# Engineering an antibody Fv against a DUF5062 protein

The target is a DUF5062 domain-containing protein from Photobacterium.

Target sequence: MKKTKNEAKLLKKALEIGFAFAKKQGFGDLDRSVGSTDRVECIYRLLVDCKQITPLAVDQEDGVHMKHKLVLWISRLLPPDHELLN

Starting Fv, with heavy (H:) and light (L:) chains each numbered sequentially: VH: EVQLVESGGGLVKPGGSLRLSCAASGFTFSDYWMHWVRQTPEKRLEWVATINPDGSRTYFPDSVKGRFTISRDNAKNSLYLQMNSLRAEDTAVYYCARSSLDIEELSGGGMSVWGQGTTVTVSS VL: DIVMTQTPLSLSVTPGQPASISCKSSQRLVNIDGGSRVNWYLQKPGQSPQLLIYYTDIRFSGVPDRFSGSGSGTDFTLKISRVEAEDVGVYYCMQRTRYPYTFGGGTKVEIK

Structure prediction before any mutation:
Amino acid sequence: MKKTKNEAKLLKKALEIGFAFAKKQGFGDLDRSVGSTDRVECIYRLLVDCKQITPLAVDQEDGVHMKHKLVLWISRLLPPDHELLN
Amino acid sequence: EVQLVESGGGLVKPGGSLRLSCAASGFTFSDYWMHWVRQTPEKRLEWVATINPDGSRTYFPDSVKGRFTISRDNAKNSLYLQMNSLRAEDTAVYYCARSSLDIEELSGGGMSVWGQGTTVTVSS
Amino acid sequence: DIVMTQTPLSLSVTPGQPASISCKSSQRLVNIDGGSRVNWYLQKPGQSPQLLIYYTDIRFSGVPDRFSGSGSGTDFTLKISRVEAEDVGVYYCMQRTRYPYTFGGGTKVEIK
């Protein structure tokens, strides 16, 4: 698994945008209903269910790989000049 | 039904100006990044301008920077391209295009919805 | 500016046969995650361009799975596994890894 520059900041951004996306998909304010330790998995599964990312292999479906998957997702969709990508 | 309809094209002399409009319908216009792309008579595609959802950021290639301005009126679901100091090489069909995602901070995967285009001819 | 060079300029394909279109960039197109923001568009006769593939290999919604993208660095490819009559038109690659965004010169695909 390759490390991405600014990974922690990108993860935070991915979670913020992921919960906004959940509202637009009709799931309401999921951020209020999910504990902090479950936020990564919540957004990961939402994005898989909405076909925004492909699921991890069964033997890689853990918190570390889920975080990285979210980081990659957001890095692909942010504007190319975004500060977190440079 | 998602639609983008361009208007305002026409014949103009070098050094002249035109303002293009793009009317959007069938989606929440204010959530999307918007673009102008032109197609030359030789069928080459050239990116012309990009604007983010609230209009606070605009982007241009050097070939039009300083001559063209992109703006939007979210209350009217309208995108605009003001073209000044027009040159023969600006002759093209101008398309407006919408990003693939409706999340304000994301420019998305690219330009997924395109209008039918409006023709601009710059000739003496 | 990054130049995107497409080959071939045109293809004449028997229906049901594969087609492959190459796009080469003048500079490496590497996003922070190691991938490339390279898109493929099809412009059918009399129509506006339509998005087929984004981010090198991700099919846009509703695009048939006979279209696939691949590549890295400077070399990118669009493949059509079995060309159908509705696939006729001009194919363009486009990079959005760096401003300004730039398109390839196009590849015309015809049925013979």
């Amino acid at each position: 698994m390759k490390k991405t520059k600014n990974e922690a900041k990108l993860l935070k951004k991915a979670l913020e945008i992921g919960f906004a996306f959940a509202k637009k998909q009709g799931f309401g304010d999921l951020d209020r209903s999910v504990g902090s330790t479950d936020r990564v998995e919540c957004i990961y599964r939402l994005l898989v269910d909405c076909k925004q990312i492909t699921p991890l292999a069964v033997d890689q479906e853990d918190g570390v790989h889920m975080k990285h998957k979210l980081v990659l997702w957001i890095s692909r969709l942010l504007p190319p000049d975004h500060e977190l990508l440079n | 039904e998602v639609q983008l309809v361009e208007s305002g094209g026409g014949l103009v002399k070098p050094g002249g100006s035109l303002r293009l409009s793009c009317a959007a319908s069938g989606f929440t216009f204010s959530d999307y990044w918007m673009h102008w792309v032109r197609q030359t008579p030789e069928k080459r595609l050239e990116w012309v301008a990009t604007i983010n959802p609230d209009g606070s950021r605009t982007y241009f290639p050097d070939s039009v920077k300083g001559r063209f301005t992109i703006s939007r009126d979210n209350a009217k679901n309208s995108l605009y391209l003001q073209m000044n100091s027009l040159r023969a090489e600006d002759t093209a069909v101008y398309y407006c295009a919408r990003s693939s995602l409706d999340i304000e901070e994301l420019s998305g995967g690219g330009m997924s919805v395109w209008g039918q285009g409006t023709t601009v001819t710059v000739s003496s | 500016d990054i130049v995107m060079t497409q080959t071939p300029l045109s293809l004449s394909v028997t229906p049901g046969q594969p087609a492959s279109i190459s796009c080469k960039s003048s500079q490496r197109l590497v996003n922070i995650d190691g991938g490339s923001r390279v898109n493929w568009y099809l412009q059918k006769p009399g129509q506006s361009p339509q998005l087929l593939i984004y981010y090198t290999d991700i099919r846009f919604s509703g695009v048939p799975d006979r279209f696939s993208g691949s590549g890295s660095g400077t070399d990118f490819t669009l493949k059509i596994s079995r060309v159908e009559a509705e696939d006729v038109g001009v194919y363009y690659c486009m990079q959005r890894t760096r401003y300004p965004y730039t398109f390839g010169g196009g590849t015309k695909v015809e049925i013979k």

All structures and binding outcomes here are computed predictions, not measurements.

## Step 1: H:Glu105Gln/H:Ser107Thr

In CDR-H3, H:Glu105 touches target Ile17 and forms a salt bridge with Lys13, while H:Ser107 rests on target Pro79 and hydrogen-bonds to Leu77, backbone to backbone. After these mutations, predicted affinity is lower, so the starting design remains the template. No reliable pose emerges. The lost charge or threonine's branching could be responsible.

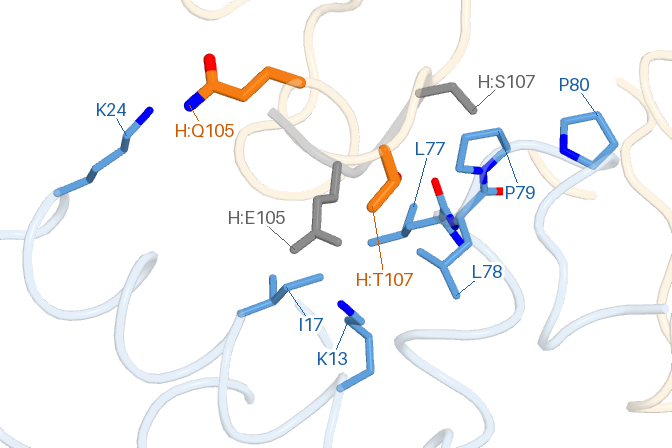
H:Ser107Thr/H:Glu105Gln overlaid on the template pose, with old side chains gray, new ones orange and target residues, including Lys13, Ile17 and Leu77, blue. Here and below, any dashes link polar atoms that lie close in one sampled model; a bond that most other predictions lack is treated as absent in the text.

## Step 2: H:Ser99Asp/L:Arg96Tyr/L:Thr97Ser

H:Ser99 has no stable target contact, and L:Arg96 and L:Thr97 in CDR-L3 only graze target Pro80. With these mutations, modelled association seems to improve, and the variant becomes the template.

The new residues remain peripheral. Elsewhere, L:Ile32 gains packing against target Ser75, H:Asp102 trades its hydrogen bond to target Lys24 for packing, and H:Ser107 and H:Gly108 lose contacts. These shifts do not clearly explain the gain.

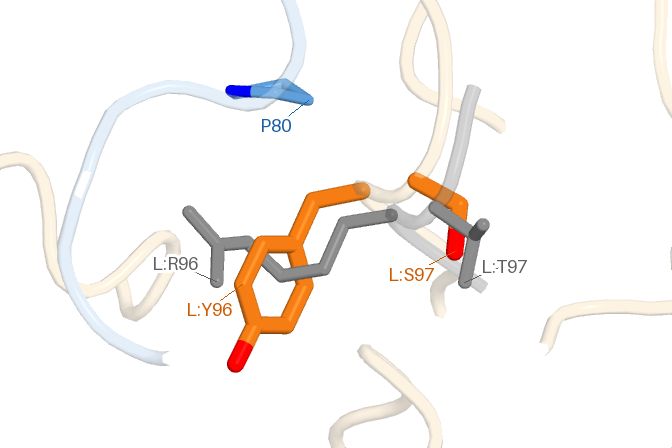
L:Arg96Tyr/L:Thr97Ser beside target Pro80.

## Step 3: H:Glu104Pro

H:Glu104 lies in CDR-H3 without steadily touching the target. If proline is introduced, binding is predicted to improve, and the mutation joins the template. Proline makes no lasting contact either, but its ring restricts the backbone and may hold the neighboring residues in a binding conformation.

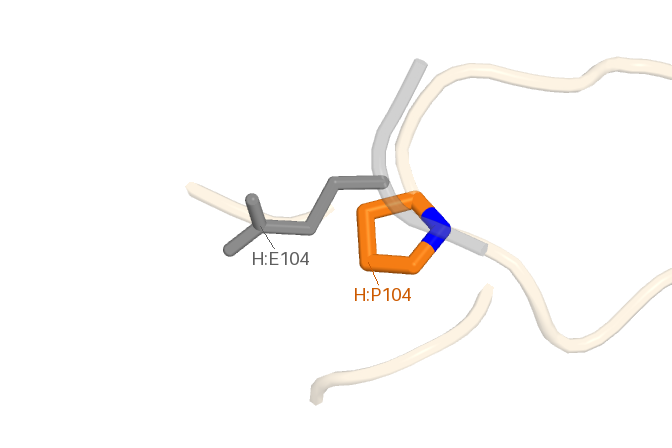
H:Glu104Pro, with no target residue near enough to show.

## Step 4: H:Asp31Ser/L:Tyr55Arg

H:Asp31 in CDR-H1 forms a salt bridge with target Lys24, and L:Tyr55 in CDR-L2 lies against target Arg76. Per the model, the pair probably impairs recognition severely and is discarded. The binder cannot be placed reliably. Removing an acid near lysine and adding a positive charge near arginine are both plausible causes.

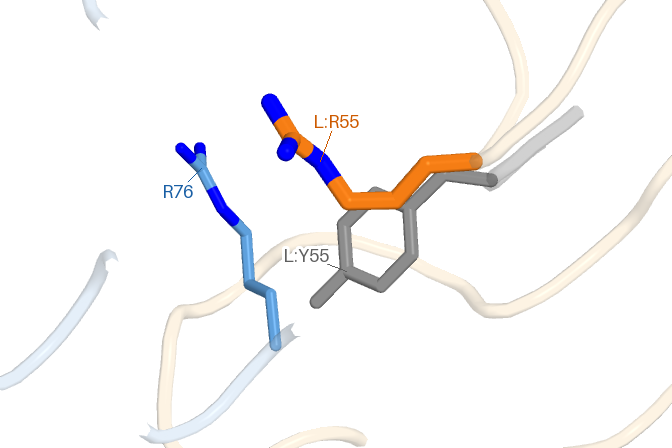
L:Tyr55Arg beside target Arg76.

## Step 5: H:Arg57Gln/L:Arg37Glu/L:Tyr101Trp

H:Arg57 pairs with target Asp81, and L:Tyr101 contacts target Pro80. L:Arg37 in CDR-L1 hydrogen-bonds to the target backbone at Ser75, Arg76 and Leu78, where a helix ends. Compared with the template, this variant shows a large predicted loss of affinity, and its pose is uncertain. Carbonyls at a helix end favor positive hydrogen-bond donors, making the glutamate a likely contributor.

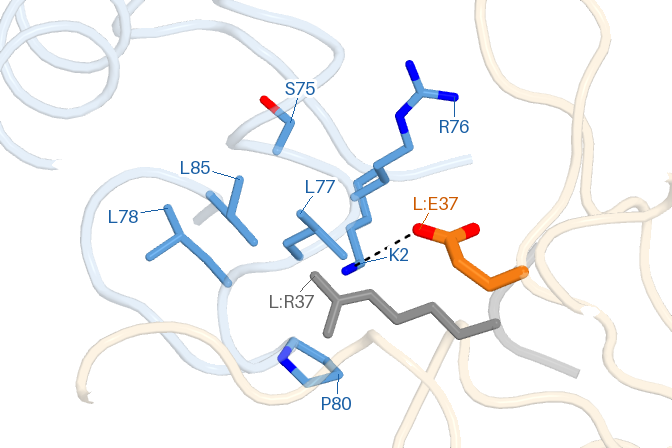
L:Arg37Glu near target Ser75, Arg76 and Leu78.

## Step 6: H:Asp102Arg/L:Arg37Met/L:Tyr101Glu

H:Asp102 leans on target Lys24, L:Arg37 holds the helix end, and L:Tyr101 meets target Pro80. After these mutations, computed affinity is much lower, with no dependable pose. Methionine cannot replace arginine's hydrogen bonds, the new arginine may repel Lys24, and glutamate offers proline no aromatic face.

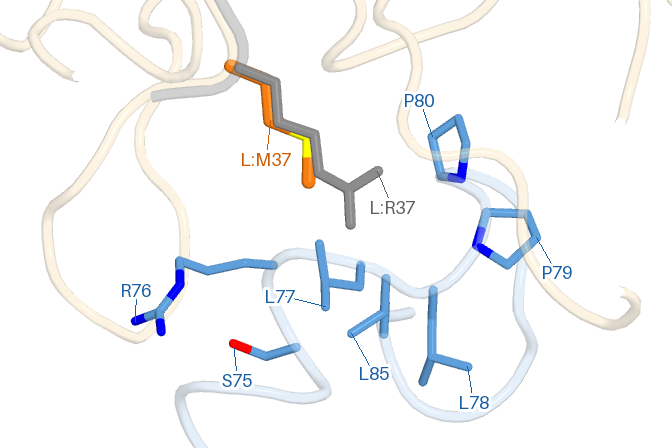
L:Arg37Met overlaid on the template pose near target Ser75, Arg76 and Leu78.

## Step 7: H:Ile103Ser/L:Asp33Gly/L:Arg37Tyr

H:Ile103 covers target Ile17 and Phe21. L:Asp33 touches target Leu72 and pairs with Arg76, beside the backbone held by L:Arg37. With these mutations, modelled association seems to deteriorate sharply, and the complex is poorly defined. Hydrophobic packing, a salt bridge and hydrogen bonds are probably compromised together.

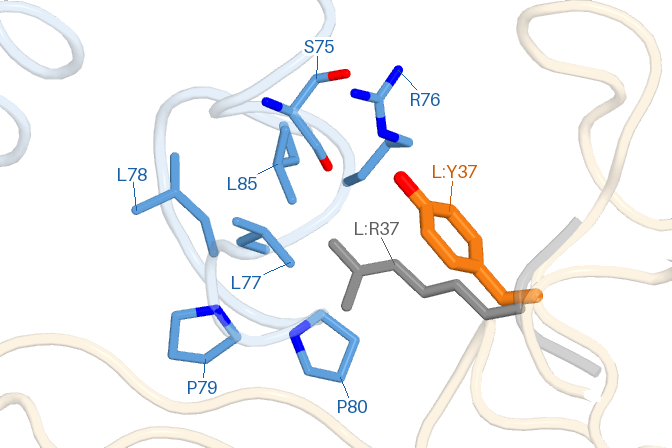
L:Arg37Tyr overlaid on the template pose near target Ser75, Arg76 and Leu78.

## Step 8: H:Arg57Phe/H:Ser107Thr/H:Gly108Pro

H:Arg57 pairs with target Asp81. H:Ser107 bonds to the backbone of target Leu77, a residue that H:Gly108 brushes. If these mutations are introduced, binding is expected to weaken greatly. No trustworthy pose results. Proline lacks both glycine's flexibility and its amide hydrogen, so it may distort this segment, though its effect is not isolated.

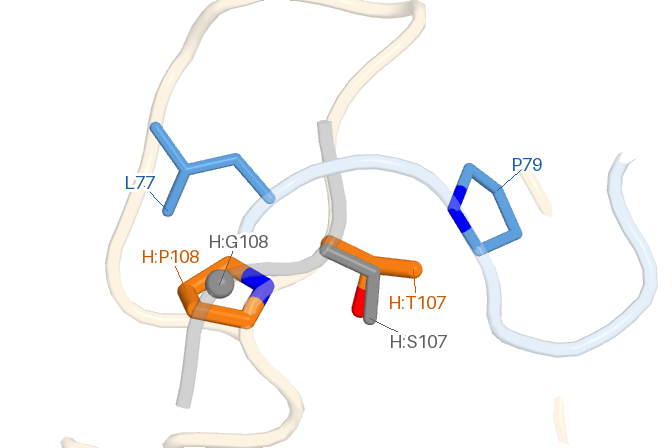
H:Ser107Thr/H:Gly108Pro beside target Leu77 and Pro79.

## Step 9: H:Leu101Val/H:Gly109Tyr

In the template, still that of step 3, H:Leu101 sits against target Leu77 and H:Gly109 has no persistent contact. Per the model, this CDR-H3 pair probably enhances recognition, and both mutations are kept.

Valine preserves the Leu77 packing, while tyrosine just reaches that residue. H:Leu106 now meets target Trp73, and H:Ser107 and H:Gly108 gain hydrogen bonds to the Leu77 backbone, although H:Arg57 loses its salt bridge. The loop may seat better, but neither mutation can be credited alone.

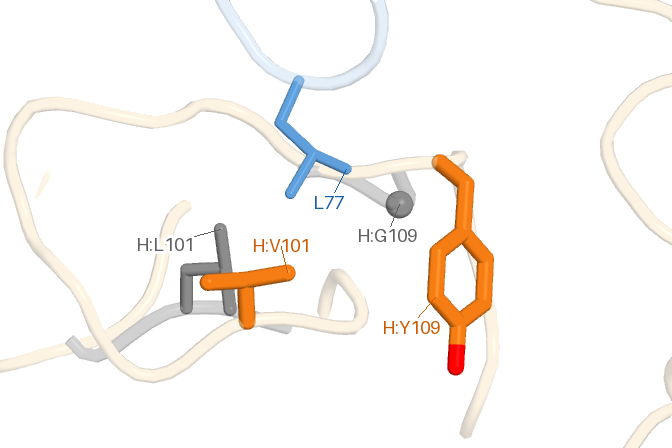
H:Leu101Val/H:Gly109Tyr beside target Leu77.

## Step 10: H:Glu105Ser/H:Ser107Trp/L:Asp33Gly

H:Glu105 touches target Ile17, H:Ser107 engages target Leu77 and Pro79, and L:Asp33 pairs with target Arg76. Against the new template, this variant shows a large predicted loss of affinity and has no settled pose. Losing serine's hydroxyl, the salt bridge or the Ile17 packing could each contribute.

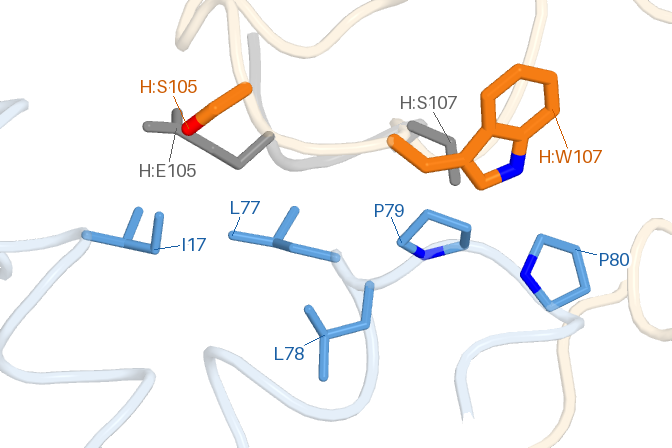
H:Ser107Trp/H:Glu105Ser near target Ile17, Leu77 and Pro79.

## Step 11: H:Asp102Gly/H:Ser107Trp

H:Asp102 lightly contacts target Phe21, Lys24 and Gln25, while H:Ser107 bonds to target Leu77. After these mutations, predicted affinity is far lower. No contacts can be assigned with confidence. Tryptophan may fit the serine site poorly, or glycine may loosen the loop.

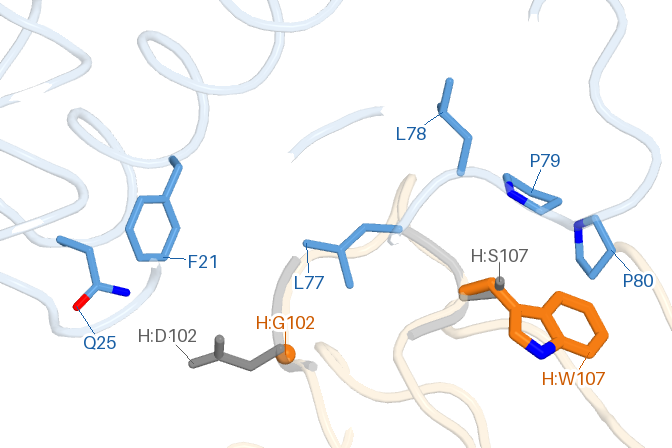
H:Ser107Trp/H:Asp102Gly near target Phe21, Gln25 and Leu77.

## Step 12: H:Ser107Arg/L:Tyr99Leu

H:Ser107 adjoins target Leu77 and Pro79, and L:Tyr99 in CDR-L3 covers target Pro80 and Asp81. With this pair, computed association seems to deteriorate markedly, leaving the pose unresolved. Both mutations could disturb the grip on the target's proline-containing loop.

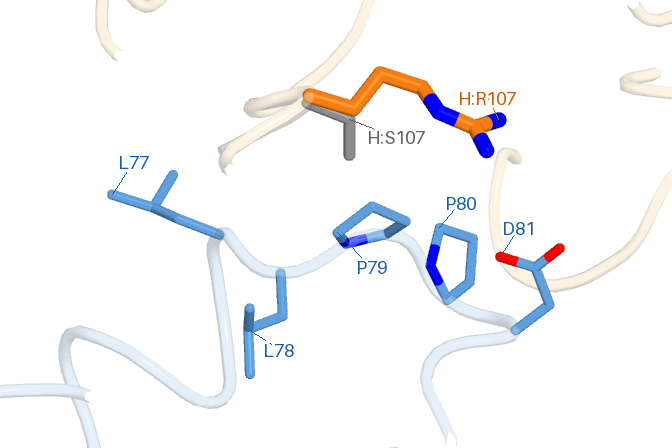
H:Ser107Arg beside target Leu77 through Asp81.

## Step 13: H:Ile103Ala/H:Ser107Glu/L:Tyr101Phe

H:Ile103 contacts target Phe21, H:Ser107 bonds to target Leu77, and L:Tyr101 rests on target Pro80. If these mutations are introduced, binding is predicted to weaken.

Phenylalanine keeps the Pro80 contact, but alanine no longer reaches Phe21. Glutamate retains the backbone pairing and Pro79 packing, so a longer residue can fit, yet serine's additional bond to Leu77 disappears. H:Val101 and H:Leu106 also lose packing, suggesting a looser CDR-H3.

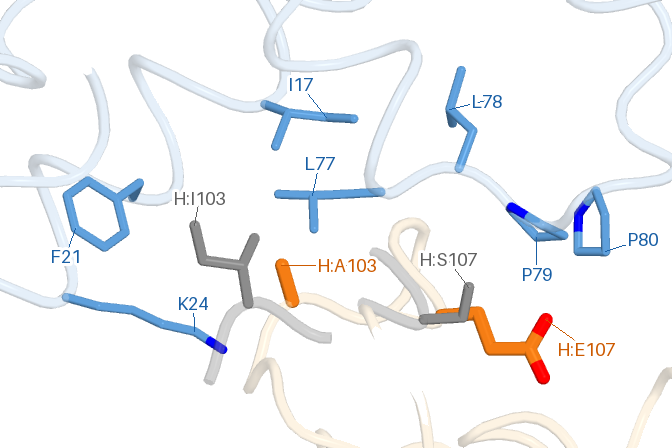
H:Ser107Glu/H:Ile103Ala near target Phe21, Leu77 and Pro79.

## Step 14: H:Leu106Tyr/L:Ile58Leu

H:Leu106 nestles among target Ile17, Trp73, Ile74, Leu77 and Leu78, whereas L:Ile58 only skims target Arg76. Per the model, the pair probably impairs recognition severely. No convincing pose is found. Tyrosine may be too large and polar for this hydrophobic pocket, although the light-chain mutation could also contribute.

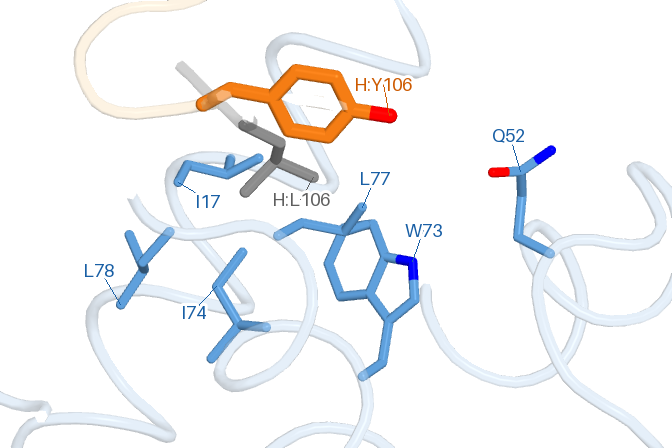
H:Leu106Tyr among target Ile17, Trp73, Ile74, Leu77 and Leu78.

## Step 15: L:Ile32Gln/L:Tyr96Trp

L:Ile32 lies against target Ser75, and L:Tyr96 grazes target Pro80. Relative to the template, this variant shows a predicted loss of affinity. Glutamine instead contacts target Thr4 and bonds to the Lys5 backbone, while tryptophan stays peripheral. L:Asn31 loses its hydrogen bond to Ser75, suggesting that the new contacts do not repay those given up.

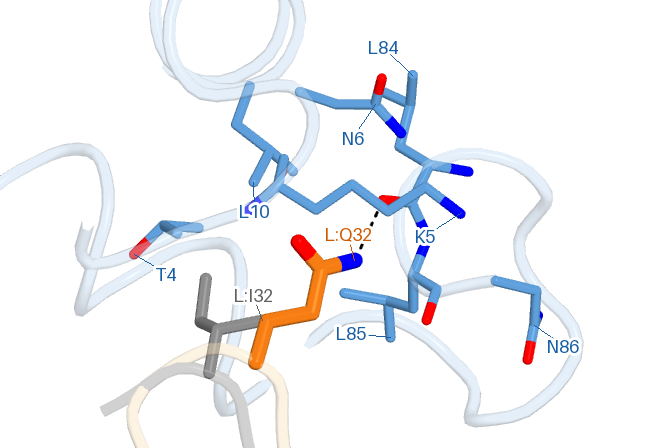
L:Ile32Gln near target Thr4 and Lys5.

## Step 16: L:Arg37Asn

L:Arg37 lies along target Arg76 and bonds to the backbone of Ser75, Arg76 and Leu78. After this single mutation, predicted affinity is much lower. Asparagine scarcely reaches Arg76, the hydrogen bonds vanish and the pose shifts. Its neutral amide is probably too short to substitute for arginine.

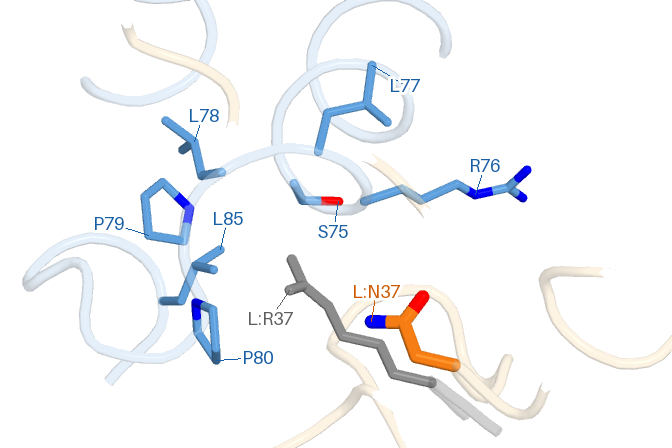
L:Arg37Asn near target Ser75, Arg76 and Leu78.

## Step 17: L:Arg37His

The template again has L:Arg37 bonded across the target's helix end. With histidine there, modelled association seems to deteriorate, though less than with asparagine. Histidine keeps the packing and backbone bond at target Arg76 but misses Ser75 and Leu78, probably lacking arginine's reach.

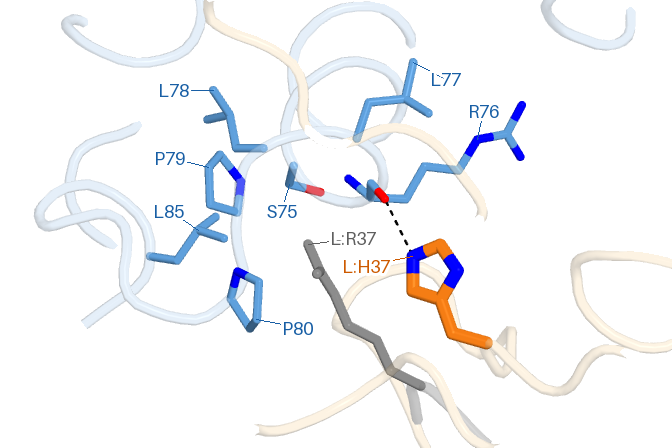
L:Arg37His near target Ser75, Arg76 and Leu78.

## The final design

The best design is the template from step 9, predicted to bind far better than the start. It carries H:Ser99Asp/H:Leu101Val/H:Glu104Pro/H:Gly109Tyr and L:Arg96Tyr/L:Thr97Ser, and its interface is modelled with confidence.

Final sequence: VH: EVQLVESGGGLVKPGGSLRLSCAASGFTFSDYWMHWVRQTPEKRLEWVATINPDGSRTYFPDSVKGRFTISRDNAKNSLYLQMNSLRAEDTAVYYCARDSVDIPELSGYGMSVWGQGTTVTVSS VL: DIVMTQTPLSLSVTPGQPASISCKSSQRLVNIDGGSRVNWYLQKPGQSPQLLIYYTDIRFSGVPDRFSGSGSGTDFTLKISRVEAEDVGVYYCMQYSRYPYTFGGGTKVEIK

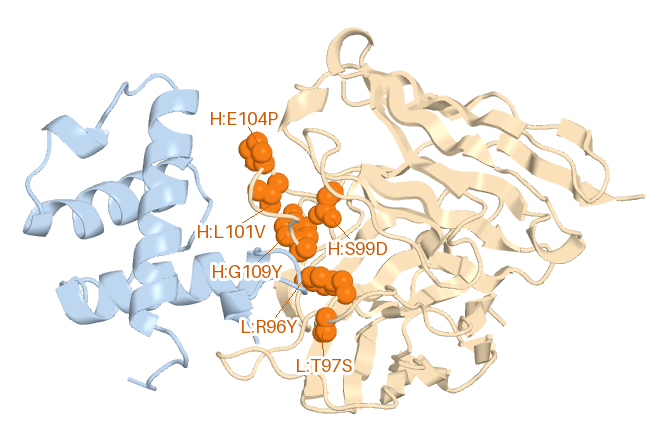
The final complex, with the target pale blue, the binder pale orange and mutated side chains as orange spheres.

## What this target wants

The predictions favor a binder that grips the target from Ser75 to Asp81, where a helix becomes a loop. The clearest preference is for L:Arg37, a long, positive donor to the target backbone. H:Ser107 and H:Gly108 add backbone pairing with target Leu77.

Aliphatic side chains suit the hydrophobic surface: H:Leu106 in the pocket, H:Ile103 on target Phe21 and H:Val101 on target Leu77. Aromatic H:Trp33, H:Tyr59, L:Tyr99 and L:Tyr101 cover target Pro79 through Asp81. Acidic H:Asp31 and L:Asp33 meet target Lys24 and Arg76, respectively, while L:Asn31, L:Ile32 and L:Tyr55 flank target Ser75 and Arg76.

The predictions argue against replacing L:Arg37. Less directly, since those mutations come in groups, they disfavor replacing H:Ser107, enlarging H:Leu106, shrinking H:Ile103 or removing these acids. They favor preserving this core and adjusting its neighbors, as with the proline at H:104.